Designing a minibinder against dolichyl-phosphate mannose synthase

The target was dolichyl-phosphate mannose synthase from Bacillota.

Target sequence: MKLHLVMPMAGGGTRFENGCFDMPKPLIVLHGHPFFYWATESVAKNIKLEGITFVVLQEHIEKYEIGKRILDYYPDAQIVTVPNVLKGAVLTCKEGISSIKDDIPILFNDCDHLFRSELFRSFCQNDANDRIDAGLLTFKSNKPCYSYVLYDDCKNVIGTIEKEVVSDDAICGAYYFRDKETFIQAFQEYMNNCNYSEYYVSGLYNIMAKNNKKIGVFNTDIHIPFGTPEEFQDAQNMSFSEF

Starting binder sequence: GLQDFLDRTFRPLFALVAAARRAIRRIADAVDRRRARHDARGGAAGDPDEEARIQRLERIVLRMQQAVATFRIALRHAAGDLRDLGFDLPRDAD

Here is the predicted structure of the unmutated complex.
């Protein structure tokens, strides 16, 4: 398959909360490259892409030339701008899908991590991909700051929970949808049935599970988060040479 | 009517879930402290019987967390379906 990568980079989490950096997260340099490069290469390096869309804040275009910086790395990428921070990443994701053809699979990917998933890469190469509607990329953790997959006794995905350890599988911020229609159907119901203060992407998976969509789980072999100052400091001390 | 009954039913059910989550968190924190003390004393290599006991406790905590989360999601789904039918239901925030 060829999937379309959407990089939602216009949410409220585009700055570190402690205010220690003059740059928004996507543009912070780590091991010689900005955050968005490492996050994008987690997918683009080994997975065939139909296209890449970056969703960015108009302020970041004007103040930091984020569009030009993205195009220096990805000259064929689409840049979608939004005027203001939206009430959750799902809304940012929605802005990035309008140009995508109906039958193209979509991956939404956060800008503040590096990952490798051989299981997901292999899934993307297999023509039997029609068997799942959506997927969650995961890493093993027990930290309560992450979102977690909830399983039934048969290991079917029955939901997701923000910030509560209900399994070994923490959600790493990469979200697969078989096509645009699958996302839009879940989105429409979620707008009326969100239980969070913001529209987290993980919440769509509660809607899809309720509606008996087939949800796959793709554990990562490597997951390096850098979305908090502590995580960024730890990532600076790691070697990225194998990536 | 039915609207009033549903509101009076779902509010205490969400409150019960919240209370259960807090109680299980306290148990989980106590197990985590026991794990930390055990690891500081050499972990599995130092005391394999204590390692086995801690692993059992960790599995029990996880099963309680899963059971409560499963019930919470079922309540959220039921409330959502009832809102789609036009009823005004409380939301389970957080």
């Amino acid at each position: 398959m060829k999937l379309h990568l959407v990089m939602p980079m216009a949410g409220g989490g585009t700055r570190f909360e402690n205010g220690c950096f003059d740059m928004p997260k996507p543009l912070i340099v780590l091991h010689g490259h900005p955050f968005f490069y490492w996050a994008t290469e987690s997918v683009a390096k080994n997975i065939k892409l139909e296209g890449i869309t970056f969703v960015v804040l108009q302020e970041h275009i004007e103040k930091y030339e984020i569009g030009k910086r993205i195009l220096d790395y990805y000259p064929d990428a689409q840049i979608v701008t939004v005027p203001n921070v939206l009430k959750g990443a799902v809304l940012t994701c929605k802005e990035g899908i309008s140009s995508i053809k109906d039958d193209i699979p979509i991956l939404f990917n956060d800008c503040d991590h590096l990952f490798r998933s051989e299981l997901f890469r292999s899934f993307c190469q297999n023509d039997a991909n029609d068997r799942i509607d959506a997927g969650l990329l995961t890493f093993k953790s027990n930290k309560p700051c992450y979102s977690y997959v909830l399983y039934d006794d048969c290991k079917n995905v029955i939901g997701t929970i923000e910030k509560e350890v209900v399994s070994d599988d923490a959600i790493c911020g990469a979200y697969y949808f078989r096509d645009k229609e699958t996302f839009i159907q879940a989105f429409q119901e979620y707008m009326n049935n969100c239980n969070y203060s913001e529209y987290y992407v993980s919440g769509l998976y509660n809607i899809m599970a309720k509606n008996n969509k087939k949800i796959g789980v793709f554990n990562t072999d490597i997951h390096i988060p850098f979305g908090t100052p502590e995580e960024f400091q730890d990532a600076q001390n790691m070697s990225f040479s194998e990536f | 009517g039915l609207q009033d009954f549903l509101d009076r039913t779902f509010r205490p059910l969400f409150a019960l879930v919240a209370a259960a989550r807090r109680a299980i968190r306290r148990i989980a924190d106590a197990v985590d402290r026991r794990r930390a003390r055990h690891d500081a004393r050499g972990g599995a290599a130092g005391d394999p019987d204590e390692e086995a006991r801690i692993q059992r406790l960790e599995r029990i905590v996880l099963r309680m967390q899963q059971a409560v989360a499963t019930f919470r999601i079922a309540l959220r789904h039921a409330a959502g379906d009832l809102r789609d039918l036009g009823f005004d239901l409380p939301r389970d925030a957080d």

All structures, and all gains or losses in binding, were computed rather than measured.

The first mutant carried I73Y and R83Y. Per the model, binding fell far below that of the starting sequence. Binder I73, on helix 2, had rested against target L150, G159 and I161, where a tyrosine may have been too bulky. The mutant could not be placed reliably on the target, however, so neither replacement could be singled out.

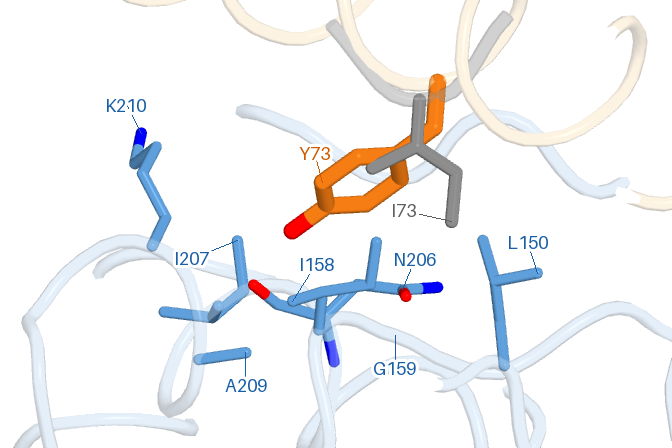
I73Y overlaid on the earlier pose, with the old side chain gray, the new one orange, and target residues including L150, G159 and N206 blue. Here and below, any dashes link polar atoms that lie close in one sampled model; the text counts only contacts that most of the models share.

The next mutant combined R21Y, Q65L, R91S and A93R. Judged against the unchanged parent sequence, its predicted hold was looser. Binder position 21, on helix 1, lost its salt bridge to target E164, and loop position 91 lost its hydrogen bonds to the target backbone at N192 and C194. These losses plausibly outweighed the new contact between binder R93 and target Y196.

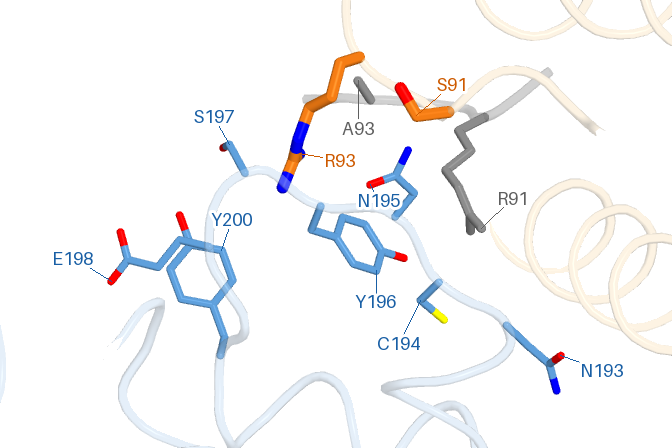
R91S and A93R beside target N193, C194, N195 and Y196.

Together, Q65R and Q66R were expected to raise affinity. On helix 2, R65 settled against target V165. R66 gave up the glutamine's hydrogen bond to the backbone of target V166, but lay along L150 and V166, hydrogen-bonded to the Y151 backbone and formed a salt bridge with D153. Arginine seemed to suit this patch because its long stem can cover nonpolar residues while its charged tip reaches an acid. Both replacements entered the parent sequence.

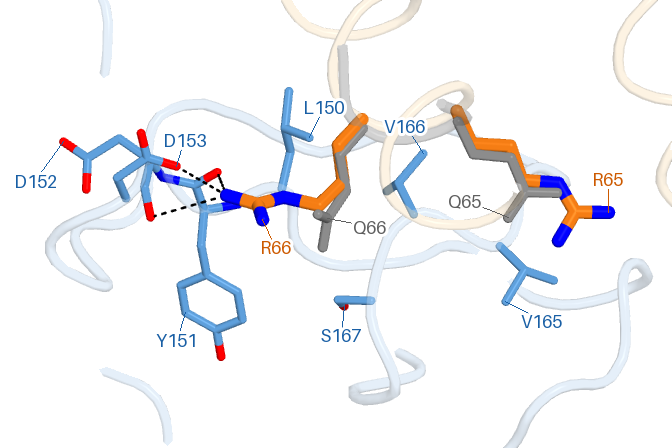
Q65R and Q66R with target L150, Y151, D153, V165 and V166.

Once T70I and R76W were introduced, the design became a tighter binder in the model. Binder T70 had only grazed target L150 and I158, whereas isoleucine made solid nonpolar contact with both. Further along helix 2, W76 kept the arginine's contact with target N195 and spread its broad ring to I161 and Y196. Burying more surface probably helped, and both replacements were carried forward.

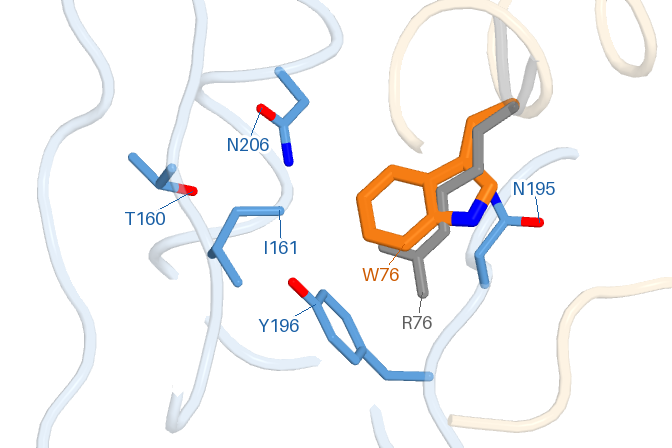
R76W among target I161, N195, Y196 and N206.

For H77M with R91T, the computed verdict was binding about equal to that of the parent sequence. Binder M77 added target I207 to the histidine's contacts with N206 and K210, while the loop at T91 lost a hydrogen bond to the backbone of target N192. The effects may have cancelled, or each may have been small. Neither replacement was kept.

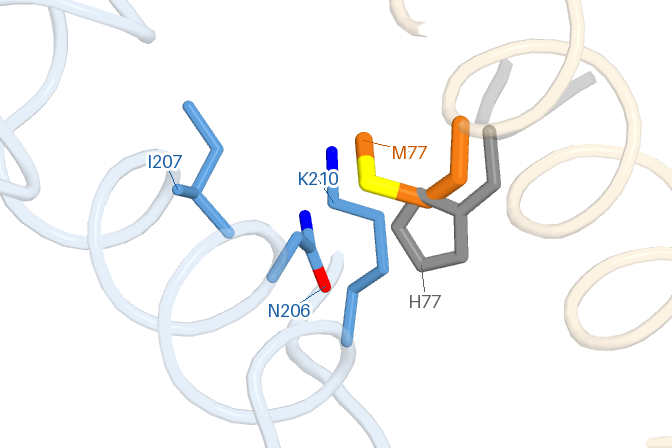
H77M beside target N206, I207 and K210.

After P12F, A52R, G80I and A93R, modelled binding moved upward. Binder F12 and R52 made no lasting target contact, and R93 only brushed target N195. On helix 2, I80 put a side chain against target N193 and K210 where glycine had offered none. Binder W76 also reached target N206, and binder D92 gained a backbone hydrogen bond to target N195. G80I looked the likeliest contributor, though it was not tested alone. All four joined the parent sequence.

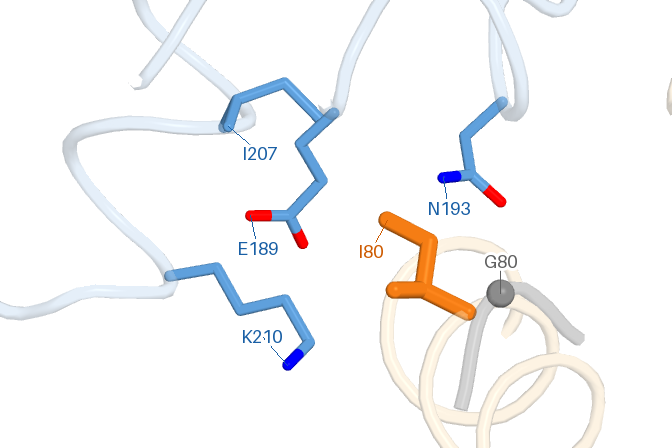
G80I with target E189, N193, I207 and K210.

Compared with this new parent sequence, a mutant bearing R21Y, R65S, R66F and W76Y had a far looser predicted hold. It removed the arginines that paired with target E164 and D153, shortened the side chain against target V165, and shrank the ring beside target N195. With no dependable structure for the complex, the loss could not be divided among them.

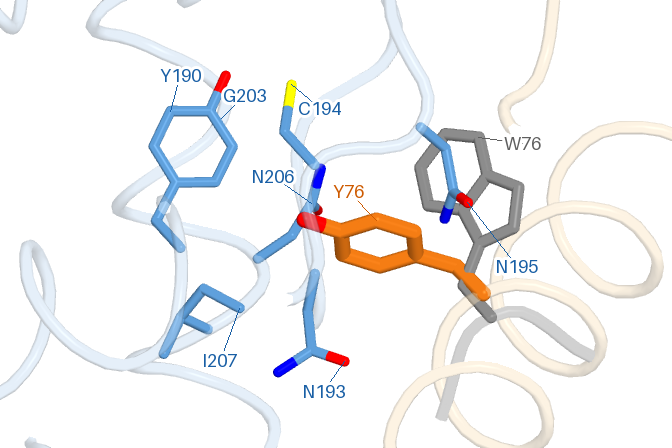
W76Y with target N193, N195, N206 and I207.

Reverting two positions, with W76R and I80G, was expected to lower affinity greatly. Binder R76 still met target N195 but no longer I161 or N206, and G80 hardly reached target N193. Hydrogen bonds from binder R83 to target N193 and from binder D92 to target N195 also vanished, suggesting that the larger nonpolar side chains had supported the polar contacts nearby.

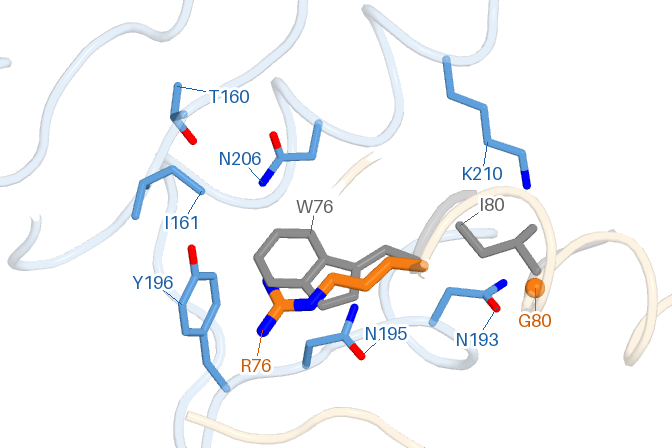
W76R and I80G near target I161, N193, N195, N206 and K210.

With R66K, A69Q, D81N and R83L in place, the design became a much weaker binder by prediction. K66 kept the salt bridge to target D153 but lost Y151 and V166. N81 lost a salt bridge to target K210, and L83 could not hydrogen-bond to target N193. Although Q69 gained a hydrogen bond to target E164, binder I73 and W76 both left target I161, perhaps because the larger residue displaced the helix.

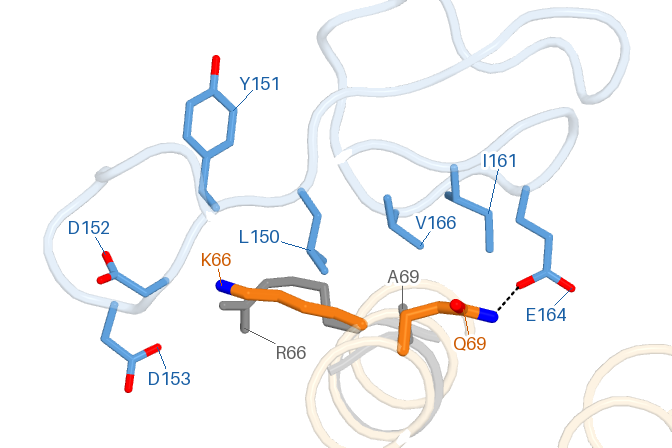
R66K and A69Q with target Y151, D153, I161, E164 and V166.

For L62M with R83S, the prediction was weakened binding. Binder M62 extended the leucine's contact with target V166 to V165 and S167. Toward the other end of helix 2, however, S83 lost the hydrogen bond to target N193, and binder W76 slipped off target I161 and N195. The added contacts apparently did not compensate.

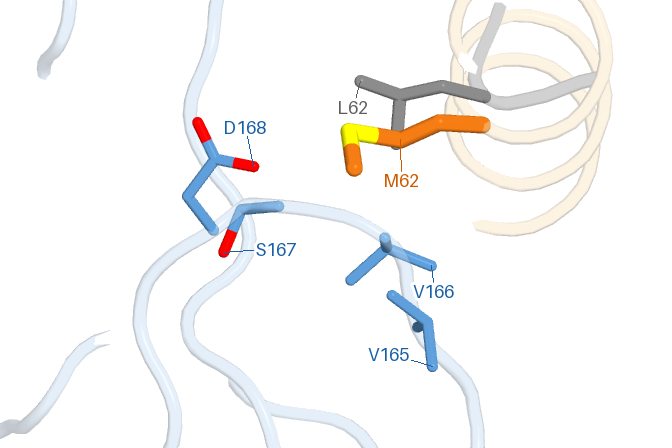
L62M beside target V165, V166 and S167.

Following L62I and I70T, modelled binding moved neither clearly up nor down, and the parent sequence stayed. Binder I62 only skimmed target V166, and T70 drew back from target L150 and I158. That these contacts could be given up so cheaply suggested that W76 had supplied more of the earlier gain than I70.

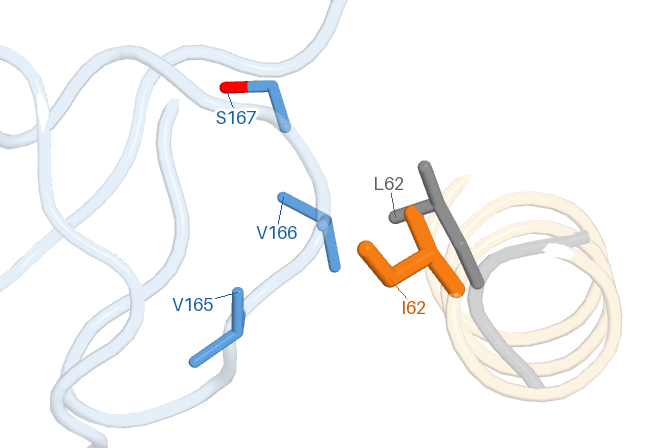
L62I beside target V165, V166 and S167.

Against the parent sequence, the mutant with L62W, R72Q, D92A and R93Q had a looser computed grip. Binder W62 lay against target V166 and S167, A92 preserved the backbone hydrogen bond to target N195, and positions 72 and 93 stayed marginal. Binder I70 lost target I158, but the preceding mutant had tolerated that. The contacts did not clearly explain this result.

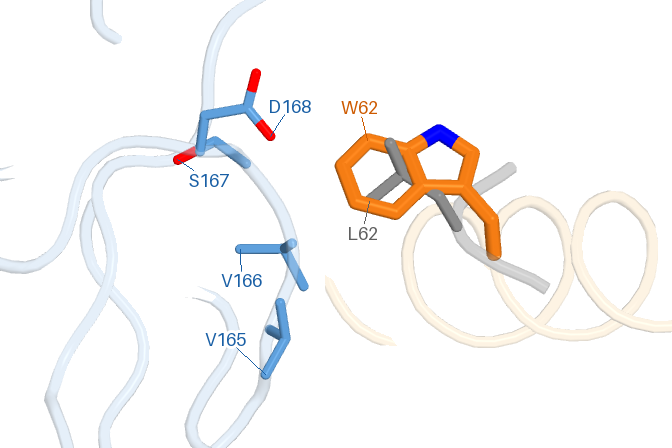
L62W near target V165, V166, S167 and D168.

D81K and D94E were expected to leave affinity essentially intact. Reversing the charge at binder position 81 broke the salt bridge to target K210, while the terminal E94 made no persistent contact. The bridge therefore seemed dispensable, although gains elsewhere, including a hydrogen bond from binder R66 to the backbone of target D152, may have offset its loss. The pair was not adopted.

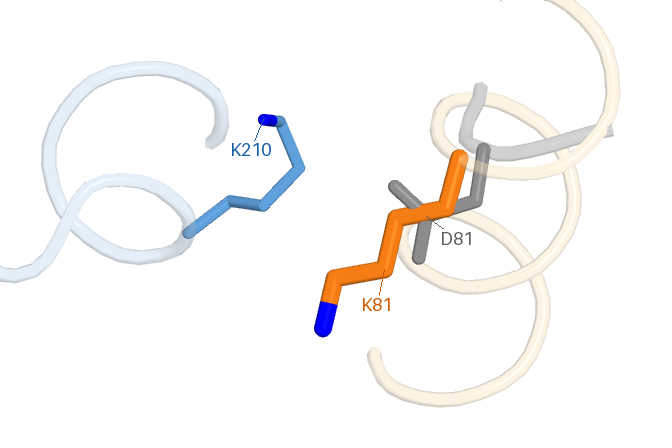
D81K beside target K210.

Once L62F and R65E were made, the design became a weaker binder in the calculation. Binder F62 touched target V166 and S167, but E65 largely lost the arginine's contact with target V165. A negative charge may also have been unwelcome near target E164, though its effect could not be separated from that of the phenylalanine.

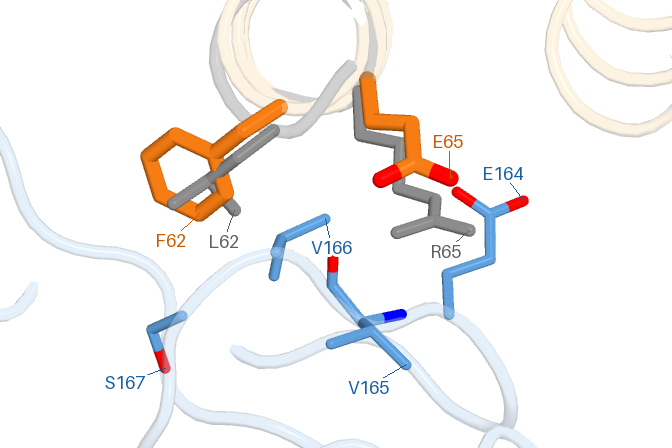
L62F and R65E with target E164, V165, V166 and S167.

For A69P with D94N, the computed call was greatly weakened binding. Binder D94 had scarcely met the target, whereas A69 had sat against target L150 and I161. Proline lacks the backbone hydrogen that a helix needs and probably distorted helix 2. Consistent with this, binder L62, R65 and W76 lost contact with target V166, V165 and I161, respectively.

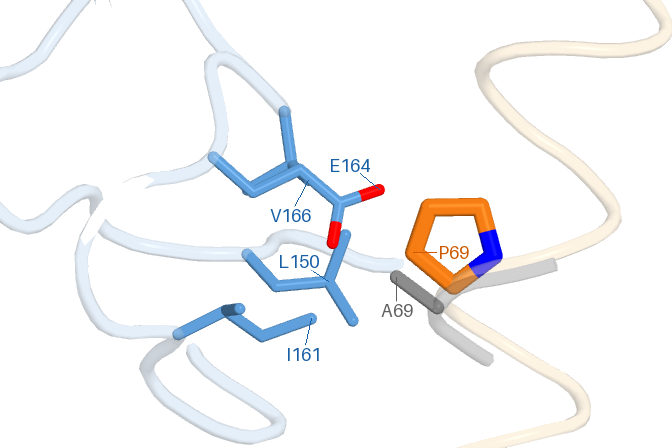
A69P among target L150, I161, E164 and V166.

After R66Q, W76R, I80A and L82F, modelled binding dropped steeply. Binder Q66 hydrogen-bonded to the backbone of target V166 in place of the links to Y151 and D153. R76 retained only target N195, A80 made just glancing contact, and F82 stayed clear of the target. Thinning the interface in several places at once was the probable cause.

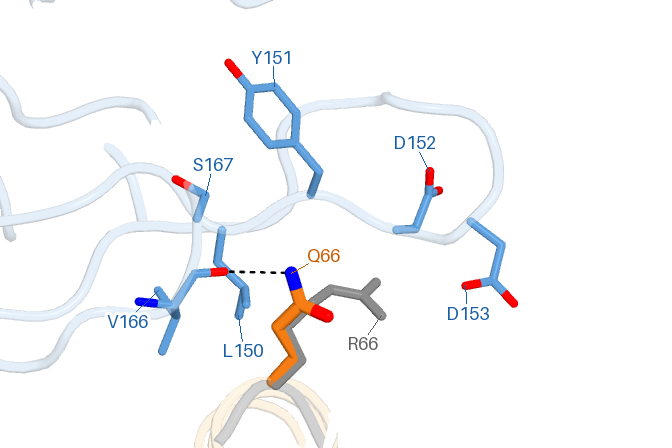
R66Q with target Y151, D153 and V166.

Judged against the parent sequence, the mutant with R65Y, A69K, I80A and D81Q had a far looser predicted hold, and its position on the target was uncertain. A long, charged lysine may not have fitted where binder A69 met target L150 and I161. The other replacements could also have contributed, since they altered the partners of target V165, N193 and K210.

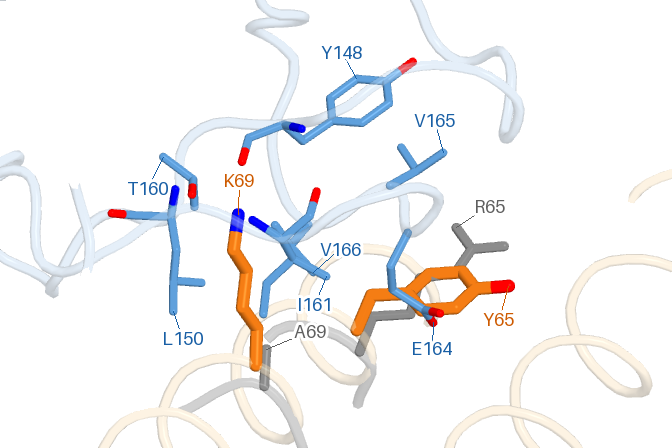
A69K and R65Y overlaid on the earlier pose, with target L150, I161, V165 and V166.

I80A with D84Q was expected to leave affinity about the same, and was not retained. Binder A80 still touched target N193 but lost K210, while position 84 had no stable contact before or after. Alanine thus seemed adequate here, at least alongside Q84, which pointed to other replacements as the main trouble in the two preceding mutants.

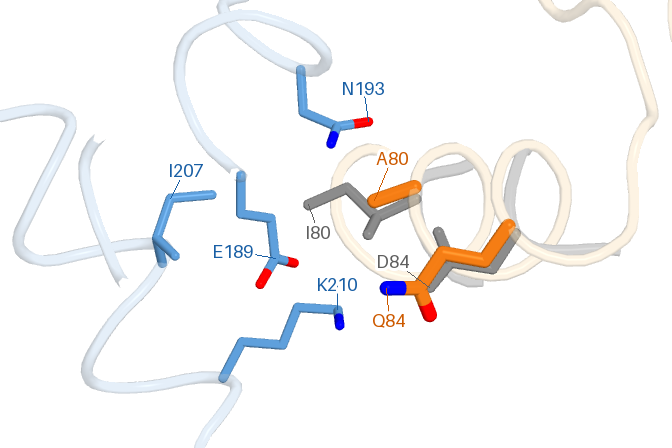
I80A and D84Q near target E189, N193, I207 and K210.

The best design overall carried P12F, A52R, Q65R, Q66R, T70I, R76W, G80I and A93R. It was predicted to bind far better than the starting sequence, with a confidently modelled interface.

Final binder sequence: GLQDFLDRTFRFLFALVAAARRAIRRIADAVDRRRARHDARGGAAGDPDEERRIQRLERIVLRMRRAVAIFRIALWHAAIDLRDLGFDLPRDRD

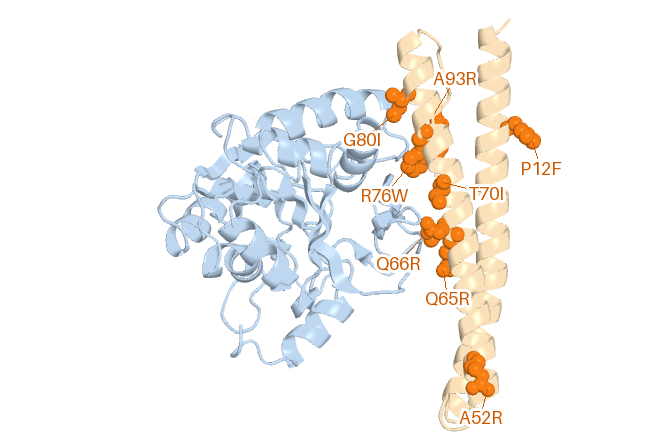
The final complex, with the target pale blue, the binder pale orange, and side chains that differ from the start as orange spheres.

The predictions favored a binder whose helix 2 presented a nonpolar center flanked by polar contacts. In the center, they favored a small A69 and an aliphatic I73 against the target patch of L150, G159 and I161, then tryptophan at 76 spanning target I161, N195 and N206, and a nonpolar side chain at 80 against target N193. On one flank, they favored arginine at 65 over target V165, at 66 for target Y151 and D153, and at 21 for target E164. On the other, binder R83 hydrogen-bonded to target N193, and binder loop residues 91 and 92 met the target stretch from N192 to N195.

Binder positions 70, 77, 81, 84 and 91 tolerated some change, and position 62 accepted isoleucine, although larger residues there appeared only in mutants predicted to be weaker. The predictions disfavored mutants with proline or long side chains at 69, tyrosine at 73, or replacements of R21, R65, R66, W76 or R83. Because every mutant changed several residues, each of these preferences remained an inference.